A nanobody against an SRPBCC domain-containing protein

A lone arginine was the only positively charged residue in a site rich in aromatic rings and glutamates. The site belonged to the target, an SRPBCC domain-containing protein from Cytophagales, and the binder was a 121-residue nanobody. Every structure and binding effect described here was predicted by computation, not measured.

Target sequence: MASIKRVFQLELSPDEVFHKFINELGIWWPREYSWSQEKLQNINIEARKNGLCTETGPHGFRSDWGRVTEIDIPHSIVFKWQISPQRVPEPDPSKASTVSIQIEEGKSGSTNLFFEHRDFENHGEGAEEYMQAMDSEMGWDYILALFLKYATK

Starting nanobody: QVQLQESGGGLVQPGGSLRLSCAASGRIFSTDDMSWFRQAPGKEREFVAVAFGGGGRTFYADSVQGRFTVSRDDAKNTVYLQMNSLKPEDTAVYYCAISKSGFGIPLPDYWGQGTQVTVSA

Co-folded model of the target and the binder:
């Protein structure tokens, strides 16, 4: 099964790109794409190996959506995307897809960010439609456009 | 279970307007997303517009941006699509869809039966 790939060039250092993408995720992530929506308190990735990817919301709501498997700050982070095609948490990492962020210096002091979402086949039934939806205007294009708007303001 | 029924389709000349409605029944929450898709003969179904739950934000496919307006009436569990400046390329069966809230992209959980929109001279 193919993967989703996007490349961005930013006028920021690799450290700044990593920090804004990962550590400040909860500032730019679209609230519409969360369980808590308008009542969202935070979206967080613990930037360490085996760190949890979580959402927190009202009344003590907390749910995991992934787990970091590889990290080399500020150059890379890889995490399991543990949300099924039915949009429910999937605790079994062998049934999860994989998101990879690679960050490297580009030309003239710019920074290149390589985004990849792969291994959709691990989700099982509905995986191909899930990948197509994520590889669309309302999928990663929507989400990553908000990152770019945030990072270049 | 959720059931969806579209209405308002029909034949219209290029440049004309139509307003589609989709009534939802069953377990519907104001936090659910309501969206429109379309499918032309021989093509895959494509996204048109979404009225997100929980705050009234909307998003549109590039091909309809500025011509179509999606809106919703949560009291009636109804989503609307106002289609202006219609082009022959807009000819398709239009489907409404409901997506339950969750993390990540709102994938449709329920689909309507569709309503035909035909734009021809």

Numbering runs sequentially along each chain, without an antibody scheme. That arginine, the target's Arg87, initially hydrogen-bonded to the backbone of the nanobody's CDR3 loop. In the same loop, Phe103 sat among the target's Trp29, Trp35, Ile43, Trp65, Trp81 and Ile83. From CDR2, Phe52 lay against the target's Glu32 and Tyr33, and Arg57 formed a salt bridge with Glu32. All substitutions were in the nanobody.

Trial 1. Threonine 31 to asparagine and aspartate 33 to serine in CDR1, with proline 106 to phenylalanine in CDR3, scored above the starting design. Phe106 met the target's Tyr33 and Met138 as proline had, perhaps covering them better with its broad ring. Position 31 lost a backbone hydrogen bond to the target's Gln37, and position 33 lost its faint contact there. Elsewhere, the nanobody's Phe52 reached the target's Tyr142. No single substitution could be credited, and all three were carried forward.

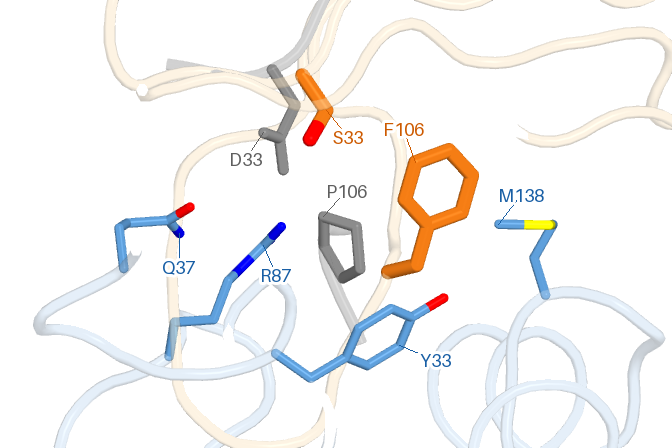
Proline 106 to phenylalanine and aspartate 33 to serine near the target's Tyr33, Gln37 and Met138, with old side chains gray, new ones orange and target residues blue. Each close-up shows one of several predicted models, with close polar atoms joined by dashes; only those that persist from model to model count as bonds in the text.

Trial 2. Glycine 55 to alanine and arginine 57 to methionine in CDR2, plus phenylalanine 106 to alanine, scored far below the best design so far. No reliable binding arrangement emerged. Methionine could not keep the salt bridge to the target's Glu32, and alanine offered its Tyr33 and Met138 little surface, so either loss might have contributed.

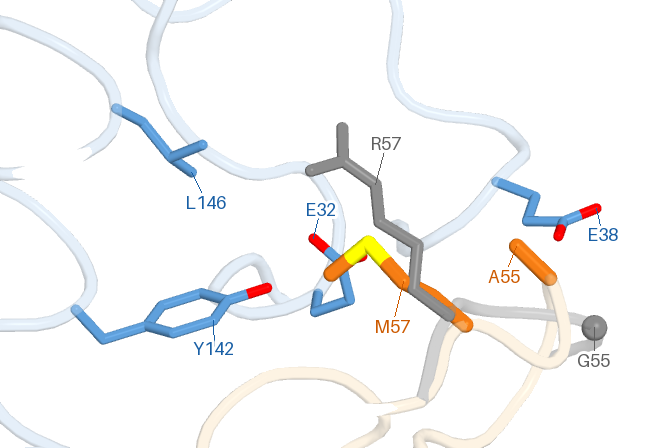
Arginine 57 to methionine and glycine 55 to alanine, overlaid on the earlier pose, with the target's Glu32 and Glu38.

Trial 3. Isoleucine 105 to valine, in CDR3, outperformed the best design so far in silico and was kept. Both side chains rested against the target's Arg87 and Tyr130, so the contacts did not explain the gain. Valine, one carbon smaller but still branched and nonpolar, may have fitted more comfortably.

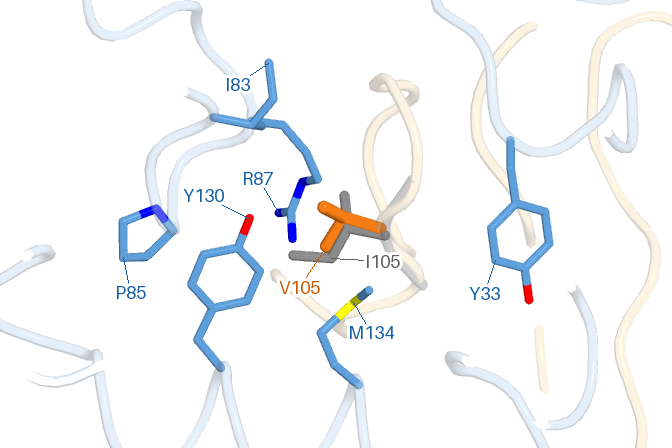
Isoleucine 105 to valine beside the target's Arg87 and Tyr130.

Trial 4. Glycine 55 to aspartate, lysine 100 to isoleucine and valine 105 to alanine made binding much less likely, by the model. The nanobody could not be placed with confidence. Gly55 had grazed the target's Glu38, which might repel an aspartate, and alanine would cover less of its Arg87 and Tyr130. The nanobody's Lys100 had only brushed Arg87.

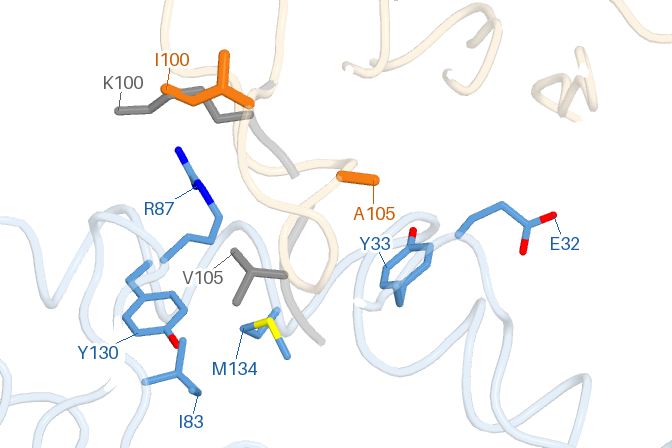
Valine 105 to alanine and lysine 100 to isoleucine, overlaid on the earlier pose, with the target's Arg87 and Tyr130.

Trial 5. Arginine 57 to phenylalanine, phenylalanine 103 to methionine and leucine 107 to aspartate underperformed by a wide margin in silico. The nanobody adopted a different pose. Phe57 met the target's Pro89 instead of Glu32, and Met103 touched only Ser34 and Trp35, leaving most of the hydrophobic pocket. Asp107 paired with the target's Lys39, whereas leucine had lain against Glu129 and Ala133. The new salt bridge evidently did not compensate.

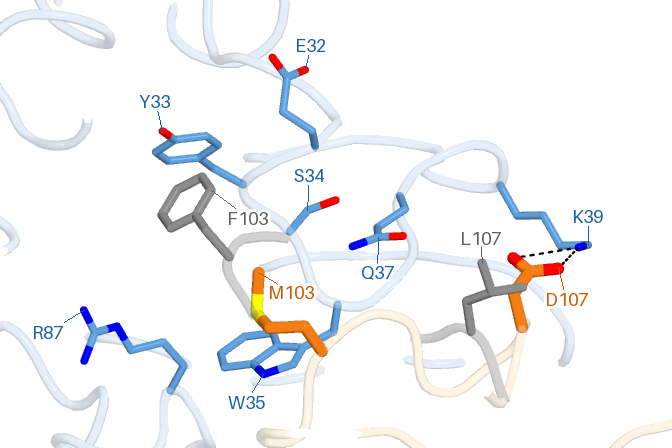
Phenylalanine 103 to methionine and leucine 107 to aspartate, with the old binder overlaid on the new pose near the target's Ser34, Trp35 and Lys39.

Trial 6. Arginine 57 to aspartate, glycine 102 to alanine and aspartate 109 to glutamine were together expected to hurt binding greatly. Asp57 hardly reached the target's Glu32 and now shared its charge, while Gln109 gave up the salt bridge to the target's Arg87. Ala102 gained contact with that arginine. The lost charge pairs were a plausible cause, though the added methyl group could not be excluded.

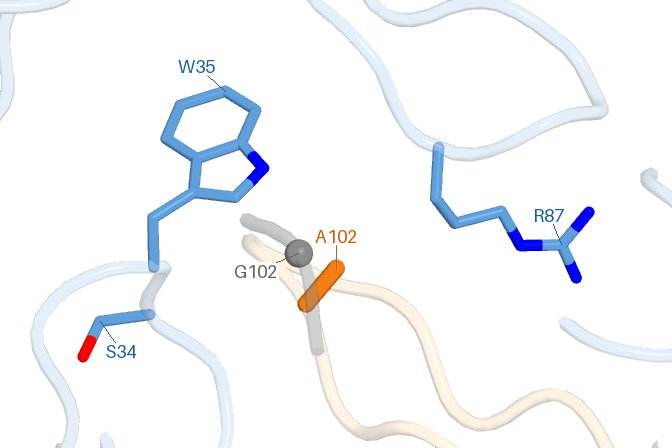
Glycine 102 to alanine beside the target's Ser34, Trp35 and Arg87.

Trial 7. With phenylalanine 52 to leucine, glycine 54 to aspartate and glycine 104 to glutamine, the design scored far below the best design so far. Its placement was uncertain. Leucine lacked the ring that had spanned the target's Glu32, Tyr33, Met138 and Tyr142, and aspartate brought negative charge near its Glu38. A side chain at 104 might also have disturbed glycine's backbone hydrogen bond to the target's Tyr33.

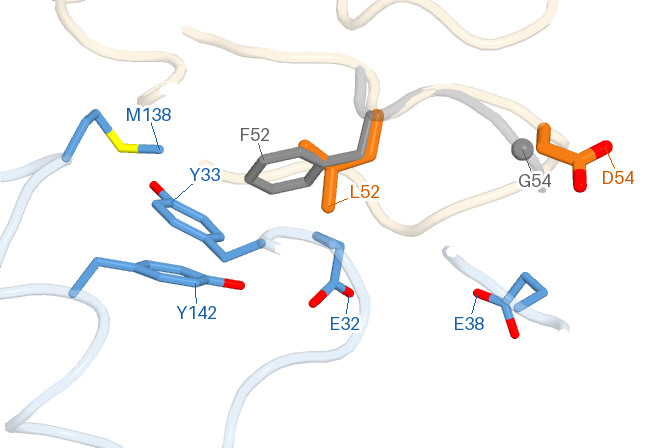
Phenylalanine 52 to leucine and glycine 54 to aspartate, overlaid on the earlier pose, with the target's Tyr33, Glu38, Met138 and Tyr142.

Trial 8. Glycine 102 to serine, alone, left the nanobody far less likely to bind, by the model. No dependable pose remained, although glycine had only skimmed the target's Tyr33, Ser34, Trp35 and Arg87. The loop may have needed glycine's small size or backbone freedom next to Phe103, which would also fit the poor result of the variant containing alanine.

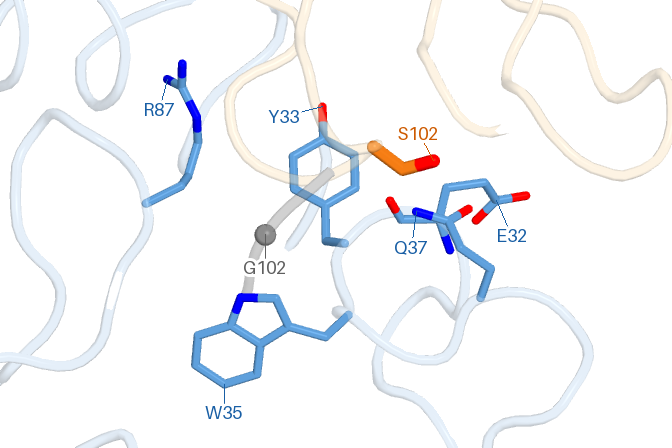
Glycine 102 to serine, overlaid on the earlier pose, with the target's Tyr33, Trp35 and Arg87.

Trial 9. Asparagine 31 to threonine, valine 105 to isoleucine and phenylalanine 106 to proline greatly underperformed the best design so far in silico. The model found no convincing complex. These reversions left only the nanobody's Ser33 differing from the start, suggesting that it was insufficient alone. Ile105 had been tolerated earlier, so suspicion fell mainly on removing Phe106 from the target's Tyr33 and Met138, though position 31 could have contributed.

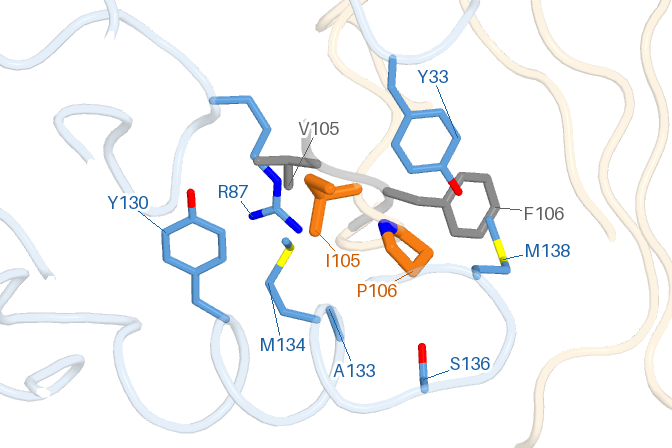
Valine 105 to isoleucine and phenylalanine 106 to proline near the target's Tyr33, Arg87, Tyr130 and Met138.

Trial 10. Phenylalanine 52 to histidine, arginine 57 to lysine and phenylalanine 103 to methionine were expected to hurt substantially. The binding geometry was unresolved. Lysine kept the charge suited to the target's Glu32, but histidine put a smaller, more polar ring where phenylalanine had met its Tyr33, Met138 and Tyr142. Flexible methionine probably matched the tryptophan-lined pocket less well than a flat ring.

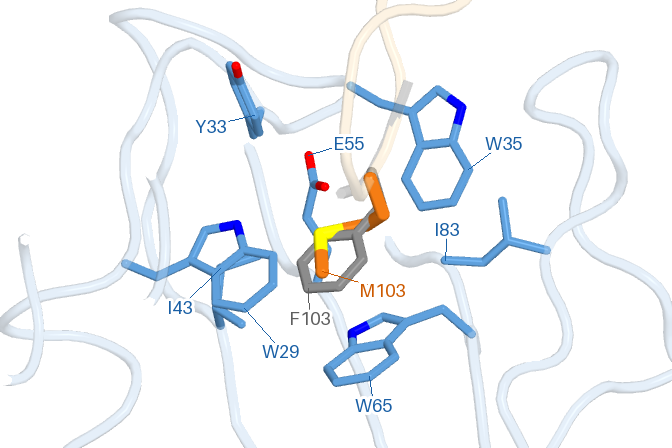
Phenylalanine 103 to methionine with the target's Trp29, Trp35, Ile43, Trp65 and Ile83.

Trial 11. Glycine 104 to valine, valine 105 to leucine and phenylalanine 106 to tyrosine scored far below the best design so far. The variant had no trustworthy pose. Each substitution added bulk to neighboring CDR3 positions that had met the target's Tyr33, Arg87, Tyr130 and Met138. Crowding was plausible, particularly at the backbone hydrogen bond from position 104, but the effects could not be separated.

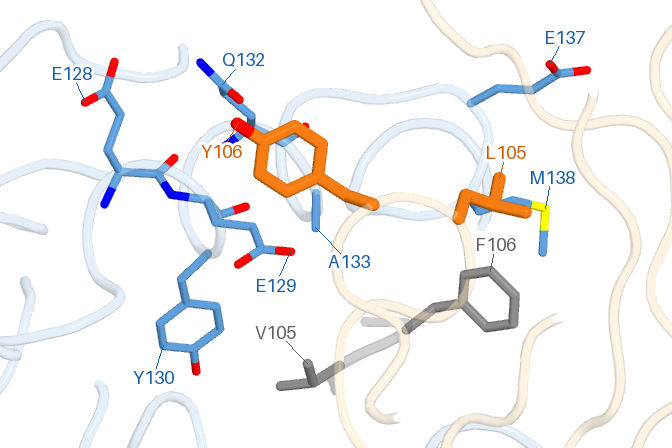
Phenylalanine 106 to tyrosine and valine 105 to leucine, overlaid on the earlier pose, with the target's Tyr130, Ala133 and Met138.

Trial 12. Serine 101 to phenylalanine, in CDR3, was by itself expected to hurt binding severely. The model no longer settled on a pose. Serine had made only glancing contact with the target's Ser34, Trp35, Gln37 and Arg87, and this largely polar rim may have had no room for a large hydrophobic ring.

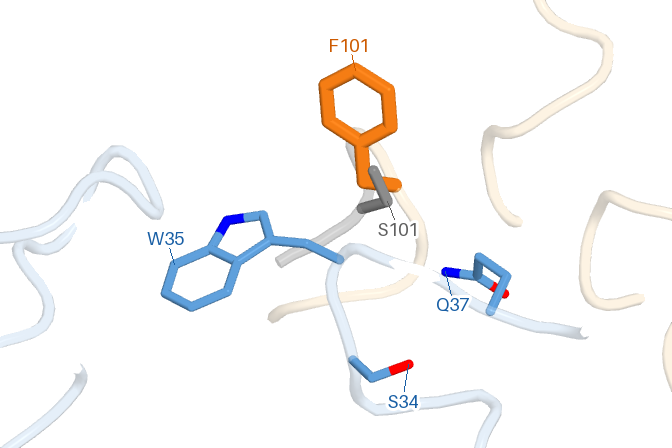
Serine 101 to phenylalanine, overlaid on the earlier pose, with the target's Ser34, Trp35 and Gln37.

Trial 13. Phenylalanine 103 to threonine made the design much less likely to bind, by the model. No credible complex formed. Short, polar threonine presumably could not fill the space among the target's tryptophans and isoleucines. This single substitution supported Phe103 as an anchor, consistent with both variants containing methionine there.

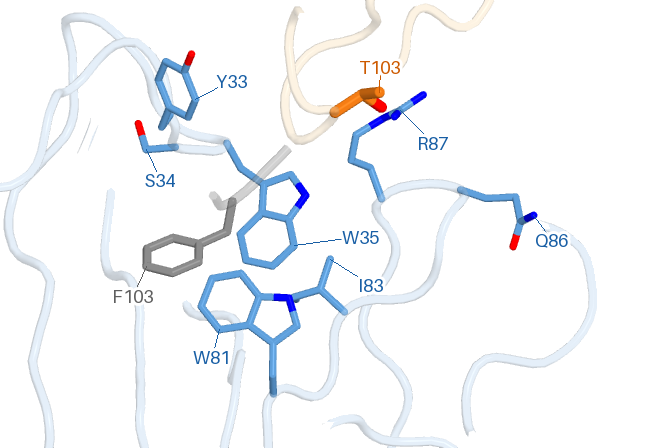
Phenylalanine 103 to threonine, overlaid on the earlier pose, with the target's Trp35, Trp81 and Ile83.

Trial 14. Glycine 104 to arginine, valine 105 to alanine and leucine 107 to tryptophan underperformed heavily in silico. The nanobody's position could not be established. Arginine added bulk and positive charge close to the target's Arg87, while alanine reduced the surface offered to its Tyr130. Tryptophan may have been too large for leucine's place against the target's Glu129 and Ala133.

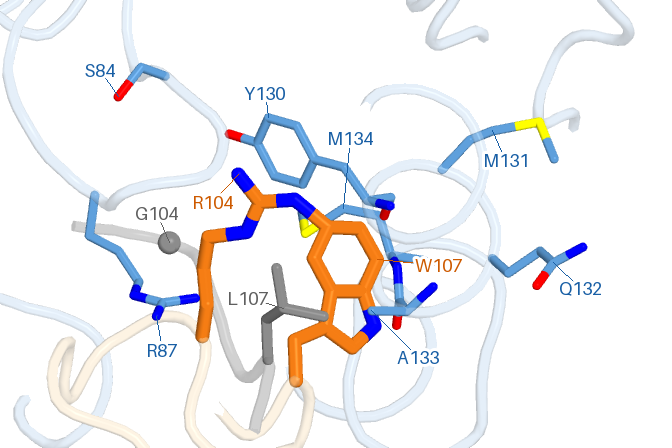
Leucine 107 to tryptophan and glycine 104 to arginine, overlaid on the earlier pose, with the target's Arg87, Tyr130 and Ala133.

Trial 15. Lysine 100 to glutamine, glycine 102 to methionine and valine 105 to glutamine scored far below the best design so far. Again the pose was undetermined. Methionine replaced a glycine where even serine had been costly, which might have sufficed. Glutamine 105 also put a polar group where valine had met the target's Arg87 and Tyr130.

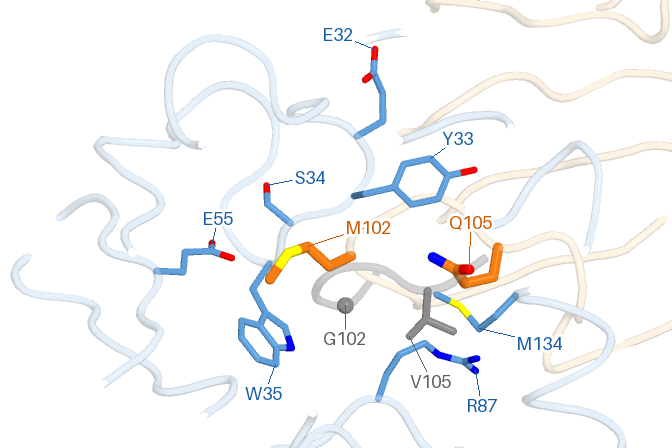
Valine 105 to glutamine and glycine 102 to methionine, overlaid on the earlier pose, with the target's Tyr33, Trp35 and Arg87.

The best design overall came from trial 3, combining threonine 31 to asparagine, aspartate 33 to serine, isoleucine 105 to valine and proline 106 to phenylalanine. It scored far above the start, with a moderately confident predicted interface.

Final nanobody: QVQLQESGGGLVQPGGSLRLSCAASGRIFSNDSMSWFRQAPGKEREFVAVAFGGGGRTFYADSVQGRFTVSRDDAKNTVYLQMNSLKPEDTAVYYCAISKSGFGVFLPDYWGQGTQVTVSA

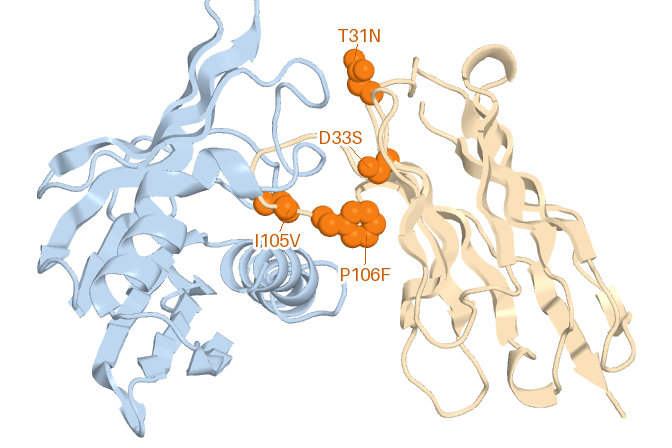
The final complex, with the target pale blue, the nanobody pale orange and side chains differing from the start as orange spheres.

The predictions favored a nanobody with Phe103 in the target's tryptophan-lined pocket, small residues at 101 and 102, and compact, nonpolar valine at 105. Single substitutions supported each of these choices. Less directly, they favored Gly104 for its backbone hydrogen bond, aromatic Phe52 and Phe106 against the target's Tyr33 and Met138, and Leu107 against its Glu129 and Ala133. The nanobody's Arg57 and Asp109 supplied opposite charges for the target's Glu32 and Arg87. The predictions argued against shrinking the anchor, enlarging the residues beside it and, more tentatively, placing acidic side chains near the target's Glu32 or Glu38.